Engineer: The target is an HTH marR-type domain-containing protein from Mycoplasmopsis bovigenitalium: MSQNLESSIRESLQNLVTSFDKKINKIVLENKITLSQFMVLEALYLQGDMCISQVRDLICSSVGTIPIIINNLEKANLIKRVCVPCDKRMSKLELTNEGWEVISRLLPINKSIIKNSFKNLSEDEKKQLLYLLNKIEIN

The starting nanobody, numbered sequentially along its chain, is: QVQLVESGGGLVQPGGRLRLSCAASGFRFRVVLMQWYRQSPGTERELVAAIQTLVDRTDYGDSVKGRFTISRDNAKTTVYLEMNSLKPEDTATYYCSALYFGTRYWGRGTQVTVSS

Co-folded model of the target and the binder:
């Protein structure tokens, strides 16, 4: 007869995520990159240079193949590998000038999409929503 | 890899105080629900305190309200439990826990013993 509340919440979350991804994908694809590539560029822009393992840890909730994403970004000249001076076996990822230009243009647009998507919620409602989401445990 | 390491346990007299620390690594510290649980032999684990810094929320178990304070230091990626006015009933193994995007992680625990 009726869908229970938990199932309705799960369905609503899935549909919202899909809608966010659809809107962001249109913008990143116009710039010839994938959403996953955008997330790597965003991480480097906001957090600075980092090793591949750090990137994997930061965005791993949504990705399967970080090395492939990194290689494709490198081929596109949006990131580069640089040697750590005191340990040549380690490398860091850095944005190139082209990578910096892309993310600097896209990030404000993405922030605007996100902000507008929550415009019907008060600050207190957004805080309560995040509080509740963080309590969910998936066994 | 998520790791939670508790410290600061020990033996203390009734009325005393202790400060527990939980050093956390392997996830974005600001976005998790961090909790302290405790367990005495033969009992279930009991929630003691919880903190979500991003939304400015703390919660406490009824038996510790007003005596215990949870806090966090994001720069050190550490959560604290300040325990005051300790009672023999507070004797337990105290566990740090993180609930991170649906997955719960546990530390190994630290023993707190309150006795004369």
């Amino acid at each position: 007869m009726s869908q229970n509340l938990e199932s309705s919440i799960r369905e609503s979350l899935q549909n919202l995520v899909t809608s966010f991804d659809k809107k962001i994908n249109k913008i990143v694809l116009e710039n010839k990159i994938t959403l996953s590539q955008f997330m790597v560029l965003e991480a480097l822009y906001l957090q600075g240079d980092m090793c591949i393992s750090q990137v994997r840890d930061l965005i791993c909730s949504s990705v399967g193949t970080i090395p492939i994403i990194i290689n494709n970004l490198e081929k596109a000249n949006l990131i580069k590998r640089v040697c750590v001076p005191c340990d040549k076996r380690m490398s860091k990822l850095e944005l190139t000038n082209e990578g910096w230009e892309v993310i600097s243009r896209l990030l404000p647009i993405n922030k605007s999409i996100i902000k507008n998507s929550f415009k019907n919620l008060s600050e207190d409602e957004k805080k309560q929503l995040l509080y509740l989401l963080n309590k969910i445990e998936i066994n | 890899q998520v790791q939670l390491v508790e410290s600061g346990g020990g033996l203390v007299q009734p009325g005393g105080r202790l400060r527990l620390s939980c050093a956390a690594s392997g996830f974005r510290f600001r976005v998790v629900l961090m909790q302290w649980y405790r367990q005495s032999p033969g009992t279930e684990r009991e929630l003691v305190a919880a903190i979500q810094t991003l939304v400015d929320r703390t919660d406490y178990g009824d038996s510790v309200k007003g005596r215990f304070t949870i806090s966090r230091d994001n720069a050190k990626t550490t959560v604290y439990l300040e325990m005051n006015s300790l009672k023999p009933e507070d004797t337990a193994t105290y566990y740090c826990s993180a609930l991170y995007f649906g997955t719960r992680y546990w530390g190994r625990g630290t023993q707190v013993t309150v006795s004369s």

Analyst: All structures and binding changes here are computed predictions, not laboratory measurements.

Engineer: Does the binder tolerate L33F, G102E and R104K without losing affinity?

Analyst: No, predicted affinity drops sharply. Originally, binder L33 rests against target K135, G102 forms a backbone hydrogen bond with target I138, and R104 makes a salt bridge with target E137. The variant has no reliable pose, so its contacts are unknown.

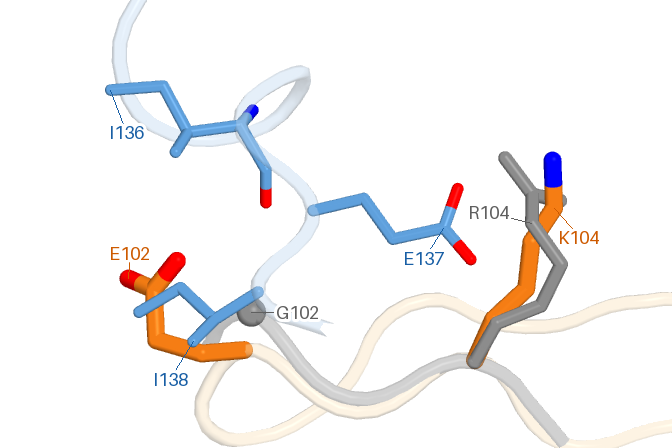
G102E and R104K overlaid on the earlier pose, with old side chains gray, new ones orange and target I136, E137 and I138 blue. In every panel, a dashed line is a polar contact in that particular model; the text follows the consensus of the predictions, so the two can differ.

Engineer: Which way does binding move with Q52A, D59T and G102L?

Analyst: Steeply downward in the prediction, with no dependable pose. Binder Q52 hydrogen-bonds to target N134 and the Y131 backbone, and binder D59 also bonds to Y131. Alanine cannot make glutamine's side-chain bonds, though any of these substitutions could be responsible.

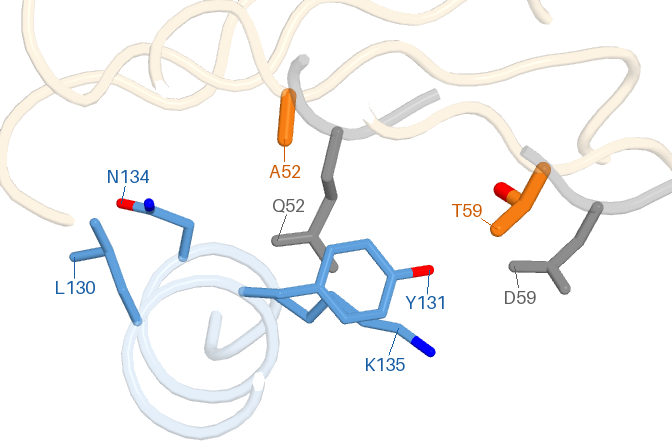
Q52A and D59T near target Y131 and N134.

Engineer: What affinity change is expected from R57Y and R104P?

Analyst: A large decrease, with no clear pose. The binder gives up the arginines that bond to target Q128 and E137, and proline may also distort its CDR3 loop.

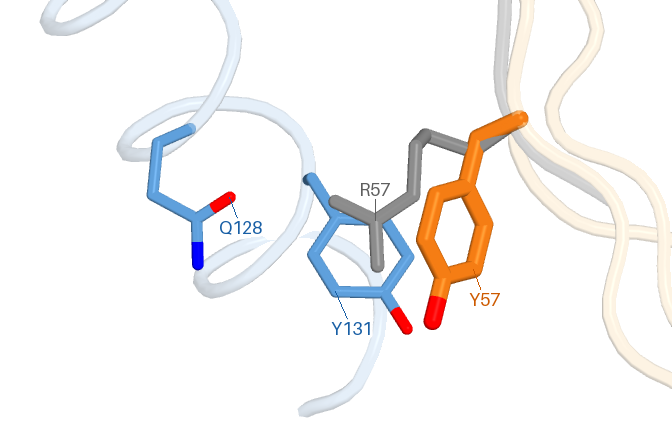
R57Y on the earlier pose, beside target Q128 and Y131.

Engineer: Does binding rise after L33K, D59N and L99V?

Analyst: No, predicted binding falls steeply, and placement is uncertain. Both binder leucines lie against target K135. A lysine might repel that residue, while the shorter valine might not reach it.

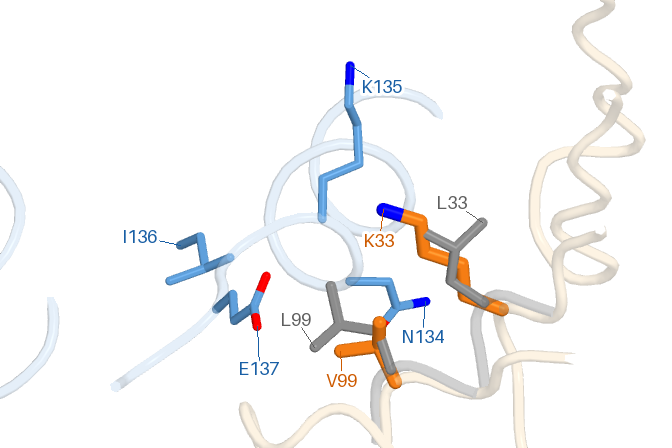
L99V and L33K on the earlier pose, near target K135 and E137.

Engineer: True or false: Q52V and R104K would impair recognition?

Analyst: True, modelled recognition suffers badly, leaving no trustworthy pose. Valine lacks the amide that bonds to target Y131 and N134. Lysine keeps the positive charge but may not reproduce arginine's fit against target E137.

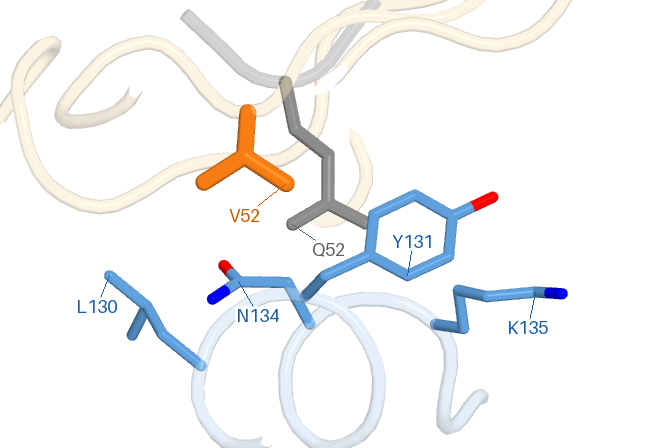
Q52V beside target L130, Y131 and N134.

Engineer: Are D59V, L99V and G102K tolerated?

Analyst: No, predicted affinity is far lower. The original residues touch target Y131, K135, E137 and I138, so much of the interface changes at once. Without a credible pose, the cause stays unresolved.

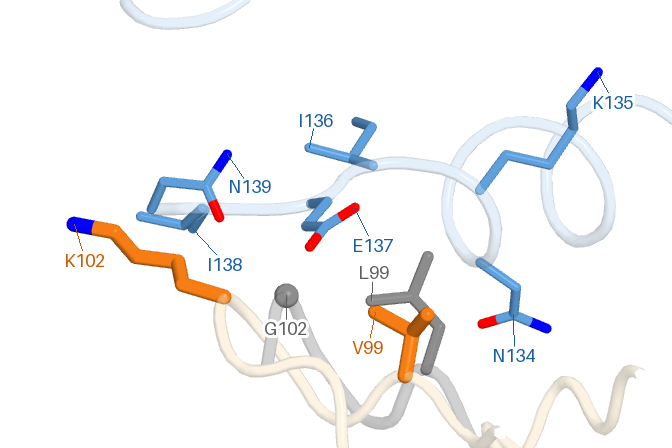
G102K and L99V on the earlier pose, near target K135, E137 and I138.

Engineer: Where does binding go with V31G, L33M and G102T?

Analyst: Far down, as modelled, with no settled pose. Binder V31 only grazes target N134, so disturbing the neighbouring contacts with target K135 and I138 may matter more, although glycine could also loosen CDR1.

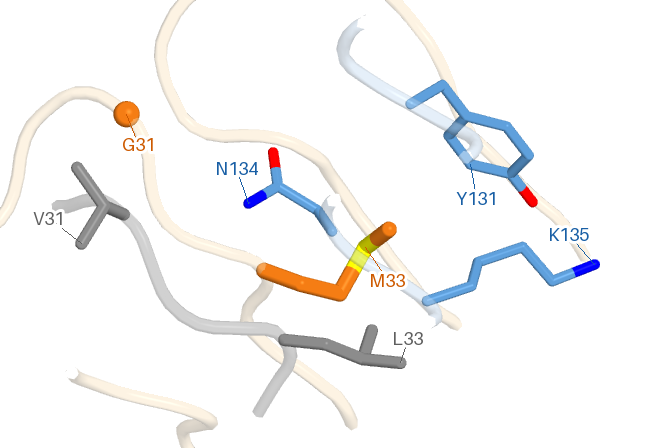
L33M and V31G near target Y131, N134 and K135.

Engineer: What is the expected affinity change for L33M, G102L and R104K?

Analyst: A large decrease. These positions originally meet target K135, I138 and E137. Methionine and lysine are conservative replacements, but with the new contacts undetermined, the added leucine cannot be singled out.

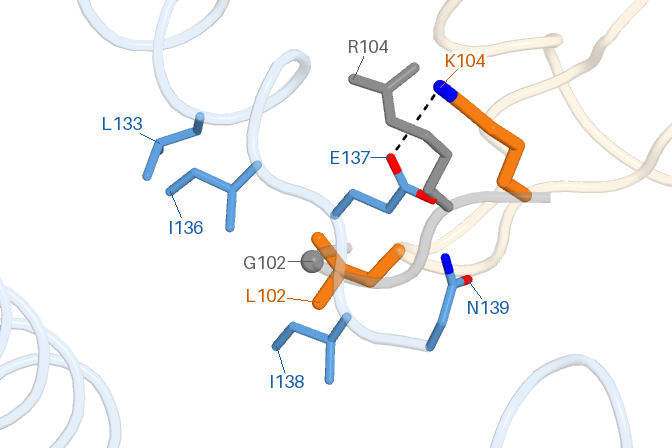
R104K and G102L near target I136, E137 and I138.

Engineer: Do V55R and L99R raise binding?

Analyst: No, predicted binding falls heavily, and no firm pose emerges. Binder V55 sits against target K127, L130 and Y131, and binder L99 against target K135 and E137. Adding positive charge beside those lysines is plausibly unfavorable.

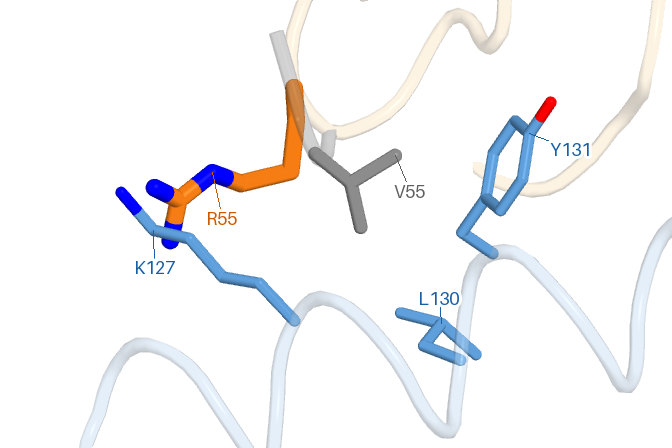
V55R on the earlier pose, beside target K127, L130 and Y131.

Engineer: True or false: D56G, D59L and G102R would impair recognition?

Analyst: True, and severely in the prediction. Binder D56 has no lasting contact, whereas D59 and G102 bond to target Y131 and I138. The variant cannot be placed reliably, so contacts offer no explanation.

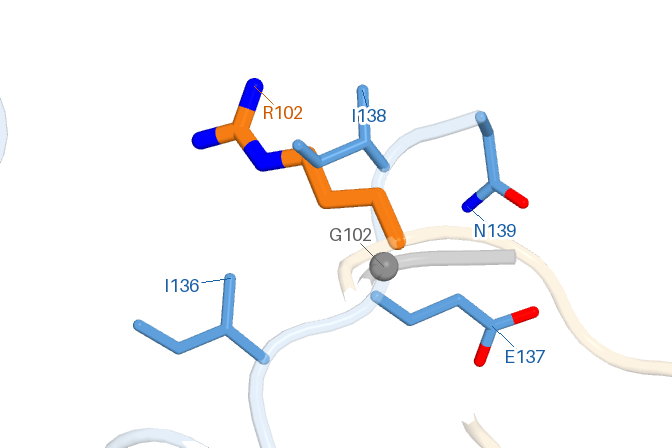
G102R on the earlier pose, near target I136, E137 and I138.

Engineer: Are V31S, Q52S and R57V tolerated?

Analyst: Yes, with predicted affinity about unchanged, so the starting design remains the incumbent. Binder S31 still just brushes target N134, and S52 loses glutamine's hydrogen bonds. Binder V57 trades the bond to target Q128 for packing against K127, keeping Y131.

Elsewhere, binder R28 gains a bond to target Q47 and binder L33 reaches target Y131, while binder V55 and D59 lose contacts. Gains may offset losses, and the original CDR2 hydrogen bonds appear replaceable.

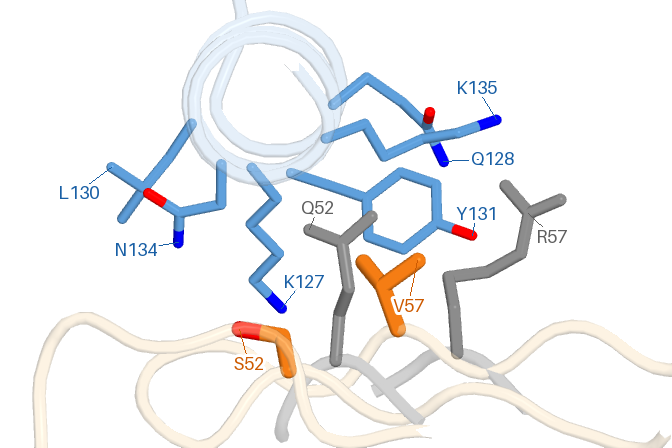
Q52S and R57V near target K127, Q128, Y131 and N134.

Engineer: Which direction does binding take with L54I and R104W?

Analyst: Sharply downward in the prediction, without a reliable pose. Isoleucine reshapes a side chain that touches target L130, and tryptophan cannot form the salt bridge to target E137. Either could contribute.

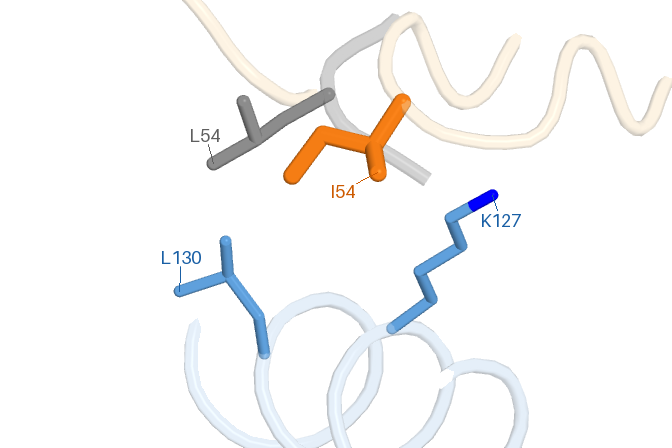
L54I beside target K127 and L130.

Engineer: What change in affinity is expected with V55T and R57V?

Analyst: An increase, making this variant the incumbent. Binder T55 keeps target K127 but releases L130 and Y131. Binder V57 lies against target K127 and Y131, without arginine's bond to Q128. A small nonpolar group may suit the lysine's hydrocarbon stem and the tyrosine ring, though neither substitution is isolated.

Binder L33 gains target Y131, and binder Q52 takes over target L130 from binder L54. The hydrogen bonds from binder Q52 and D59 to target Y131 disappear.

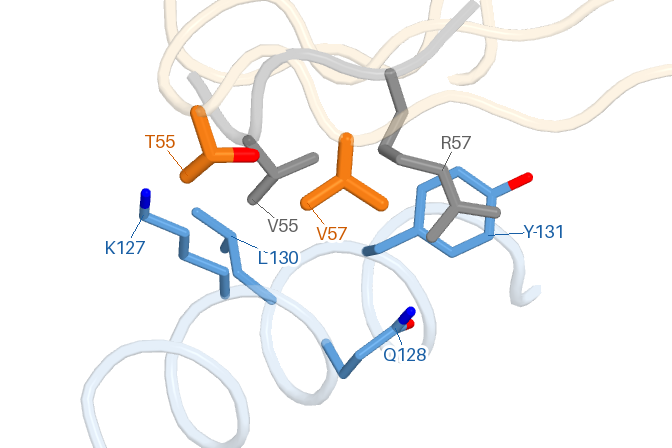
V55T and R57V near target K127, Q128, L130 and Y131.

Engineer: Does binding rise when that incumbent takes V57Q and L99T?

Analyst: No, it is predicted to fall. Binder Q57 restores the bond to target Q128 but loses K127, while binder T99 touches target N134 instead of K135 and E137. The regained bond apparently fails to repay the lost packing.

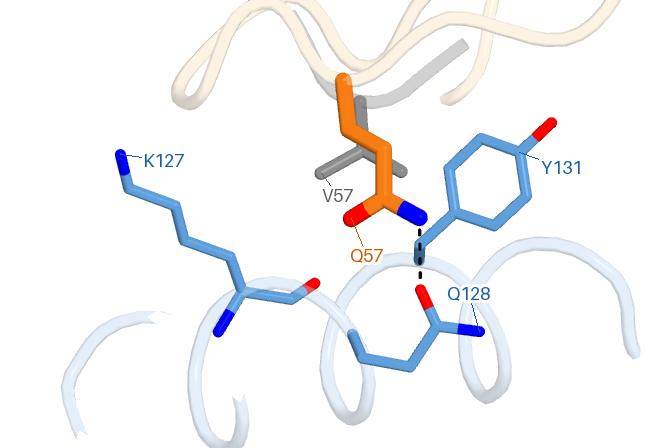
V57Q beside target K127, Q128 and Y131.

Engineer: True or false: L33F and L99M would impair recognition?

Analyst: True, predicted recognition weakens. Binder F33 keeps the leucine's contacts with target Y131, N134 and K135, while binder M99 holds target E137 but loses K135. That loss may contribute, even though binder D59 regains its bond to target Y131.

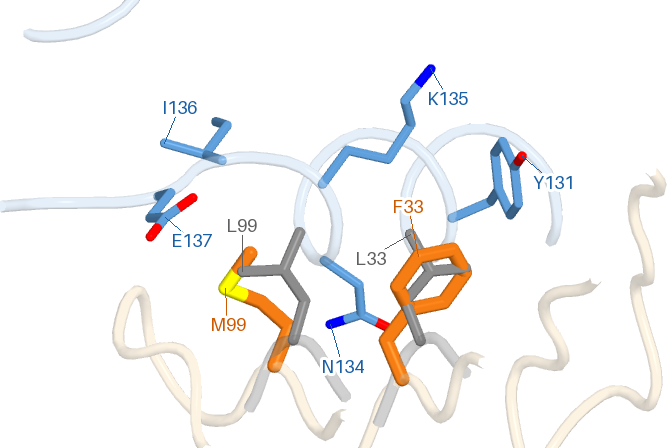
L33F and L99M near target Y131, K135 and E137.

Engineer: Are Q52L, F101R and G102H tolerated?

Analyst: Yes, predicted affinity even improves, and this becomes the incumbent. Binder L52 gives up a hydrogen bond and nestles against target L130, Y131 and N134, a partly hydrophobic patch that may suit leucine. Binder R101 bonds to the backbone of target D57, where phenylalanine had no stable contact.

Binder H102 keeps the backbone bond to target I138, packs against it and adds a bond to the target I136 backbone, so glycine is not required here. Binder V31 also reaches target L130. The credit belongs to the combination.

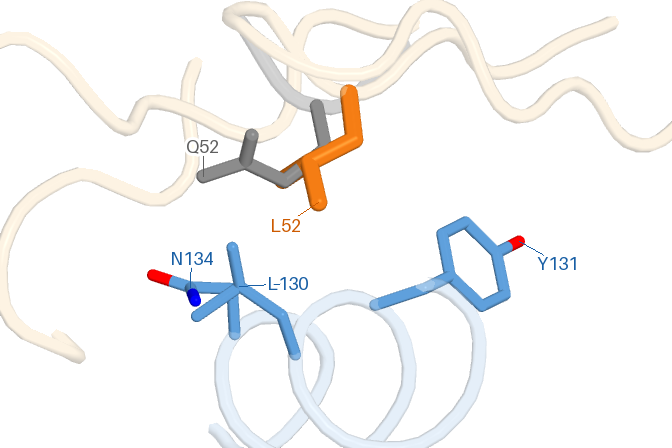
Q52L beside target L130, Y131 and N134.

Engineer: Which way does binding move with L99G and R104M?

Analyst: Far downward in the prediction, so the incumbent stays. Glycine loses the packing against target K135 and E137, and methionine touches E137 without a salt bridge. Those losses probably outweigh binder D59's added bonding and packing with target Y131.

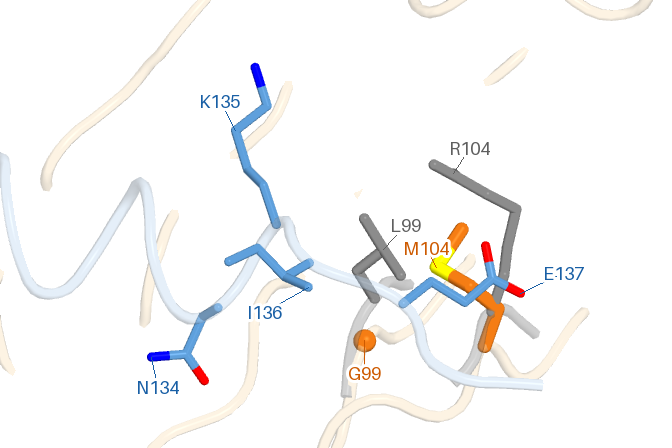
L99G and R104M near target K135 and E137.

Engineer: Which design is best overall?

Analyst: The one carrying V55T and R57V, then Q52L, F101R and G102H. Its predicted binding is far better than the start's, with moderate confidence in the interface: QVQLVESGGGLVQPGGRLRLSCAASGFRFRVVLMQWYRQSPGTERELVAAILTLTDVTDYGDSVKGRFTISRDNAKTTVYLEMNSLKPEDTATYYCSALYRHTRYWGRGTQVTVSS

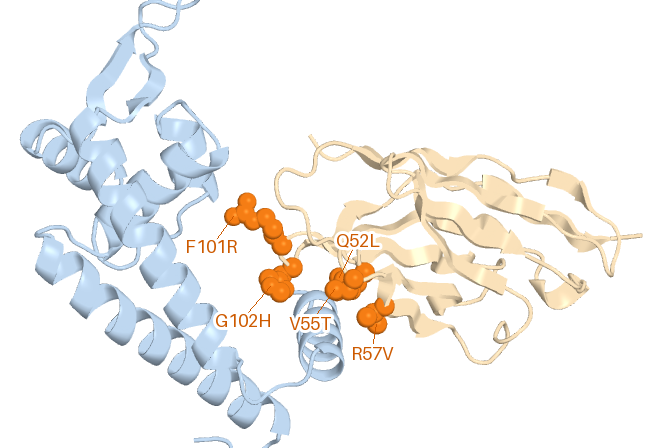
The final complex, with the target pale blue, the binder pale orange and side chains changed from the start as orange spheres.

Engineer: What does this target want from a binder?

Analyst: The predictions favor mostly nonpolar packing along the target helix from K127 to K135, supplied by binder V31, L33, L52 and V57, with the small T55 alongside. At the target's tail, they favor binder L99 spanning K135 and E137, binder R104 pairing with E137, and binder H102 bonding to the backbone of I136 and I138. Binder F29 and R101 add packing on target L58 and a backbone bond to target D57.

They argue against replacing binder L33, L99 or R104, since every variant doing so fares worse, although always with other substitutions present. New positive charge at binder positions 33, 55 or 99, beside the target's lysines, also looks risky, as does sacrificing packing to recover a hydrogen bond to target Q128 or Y131.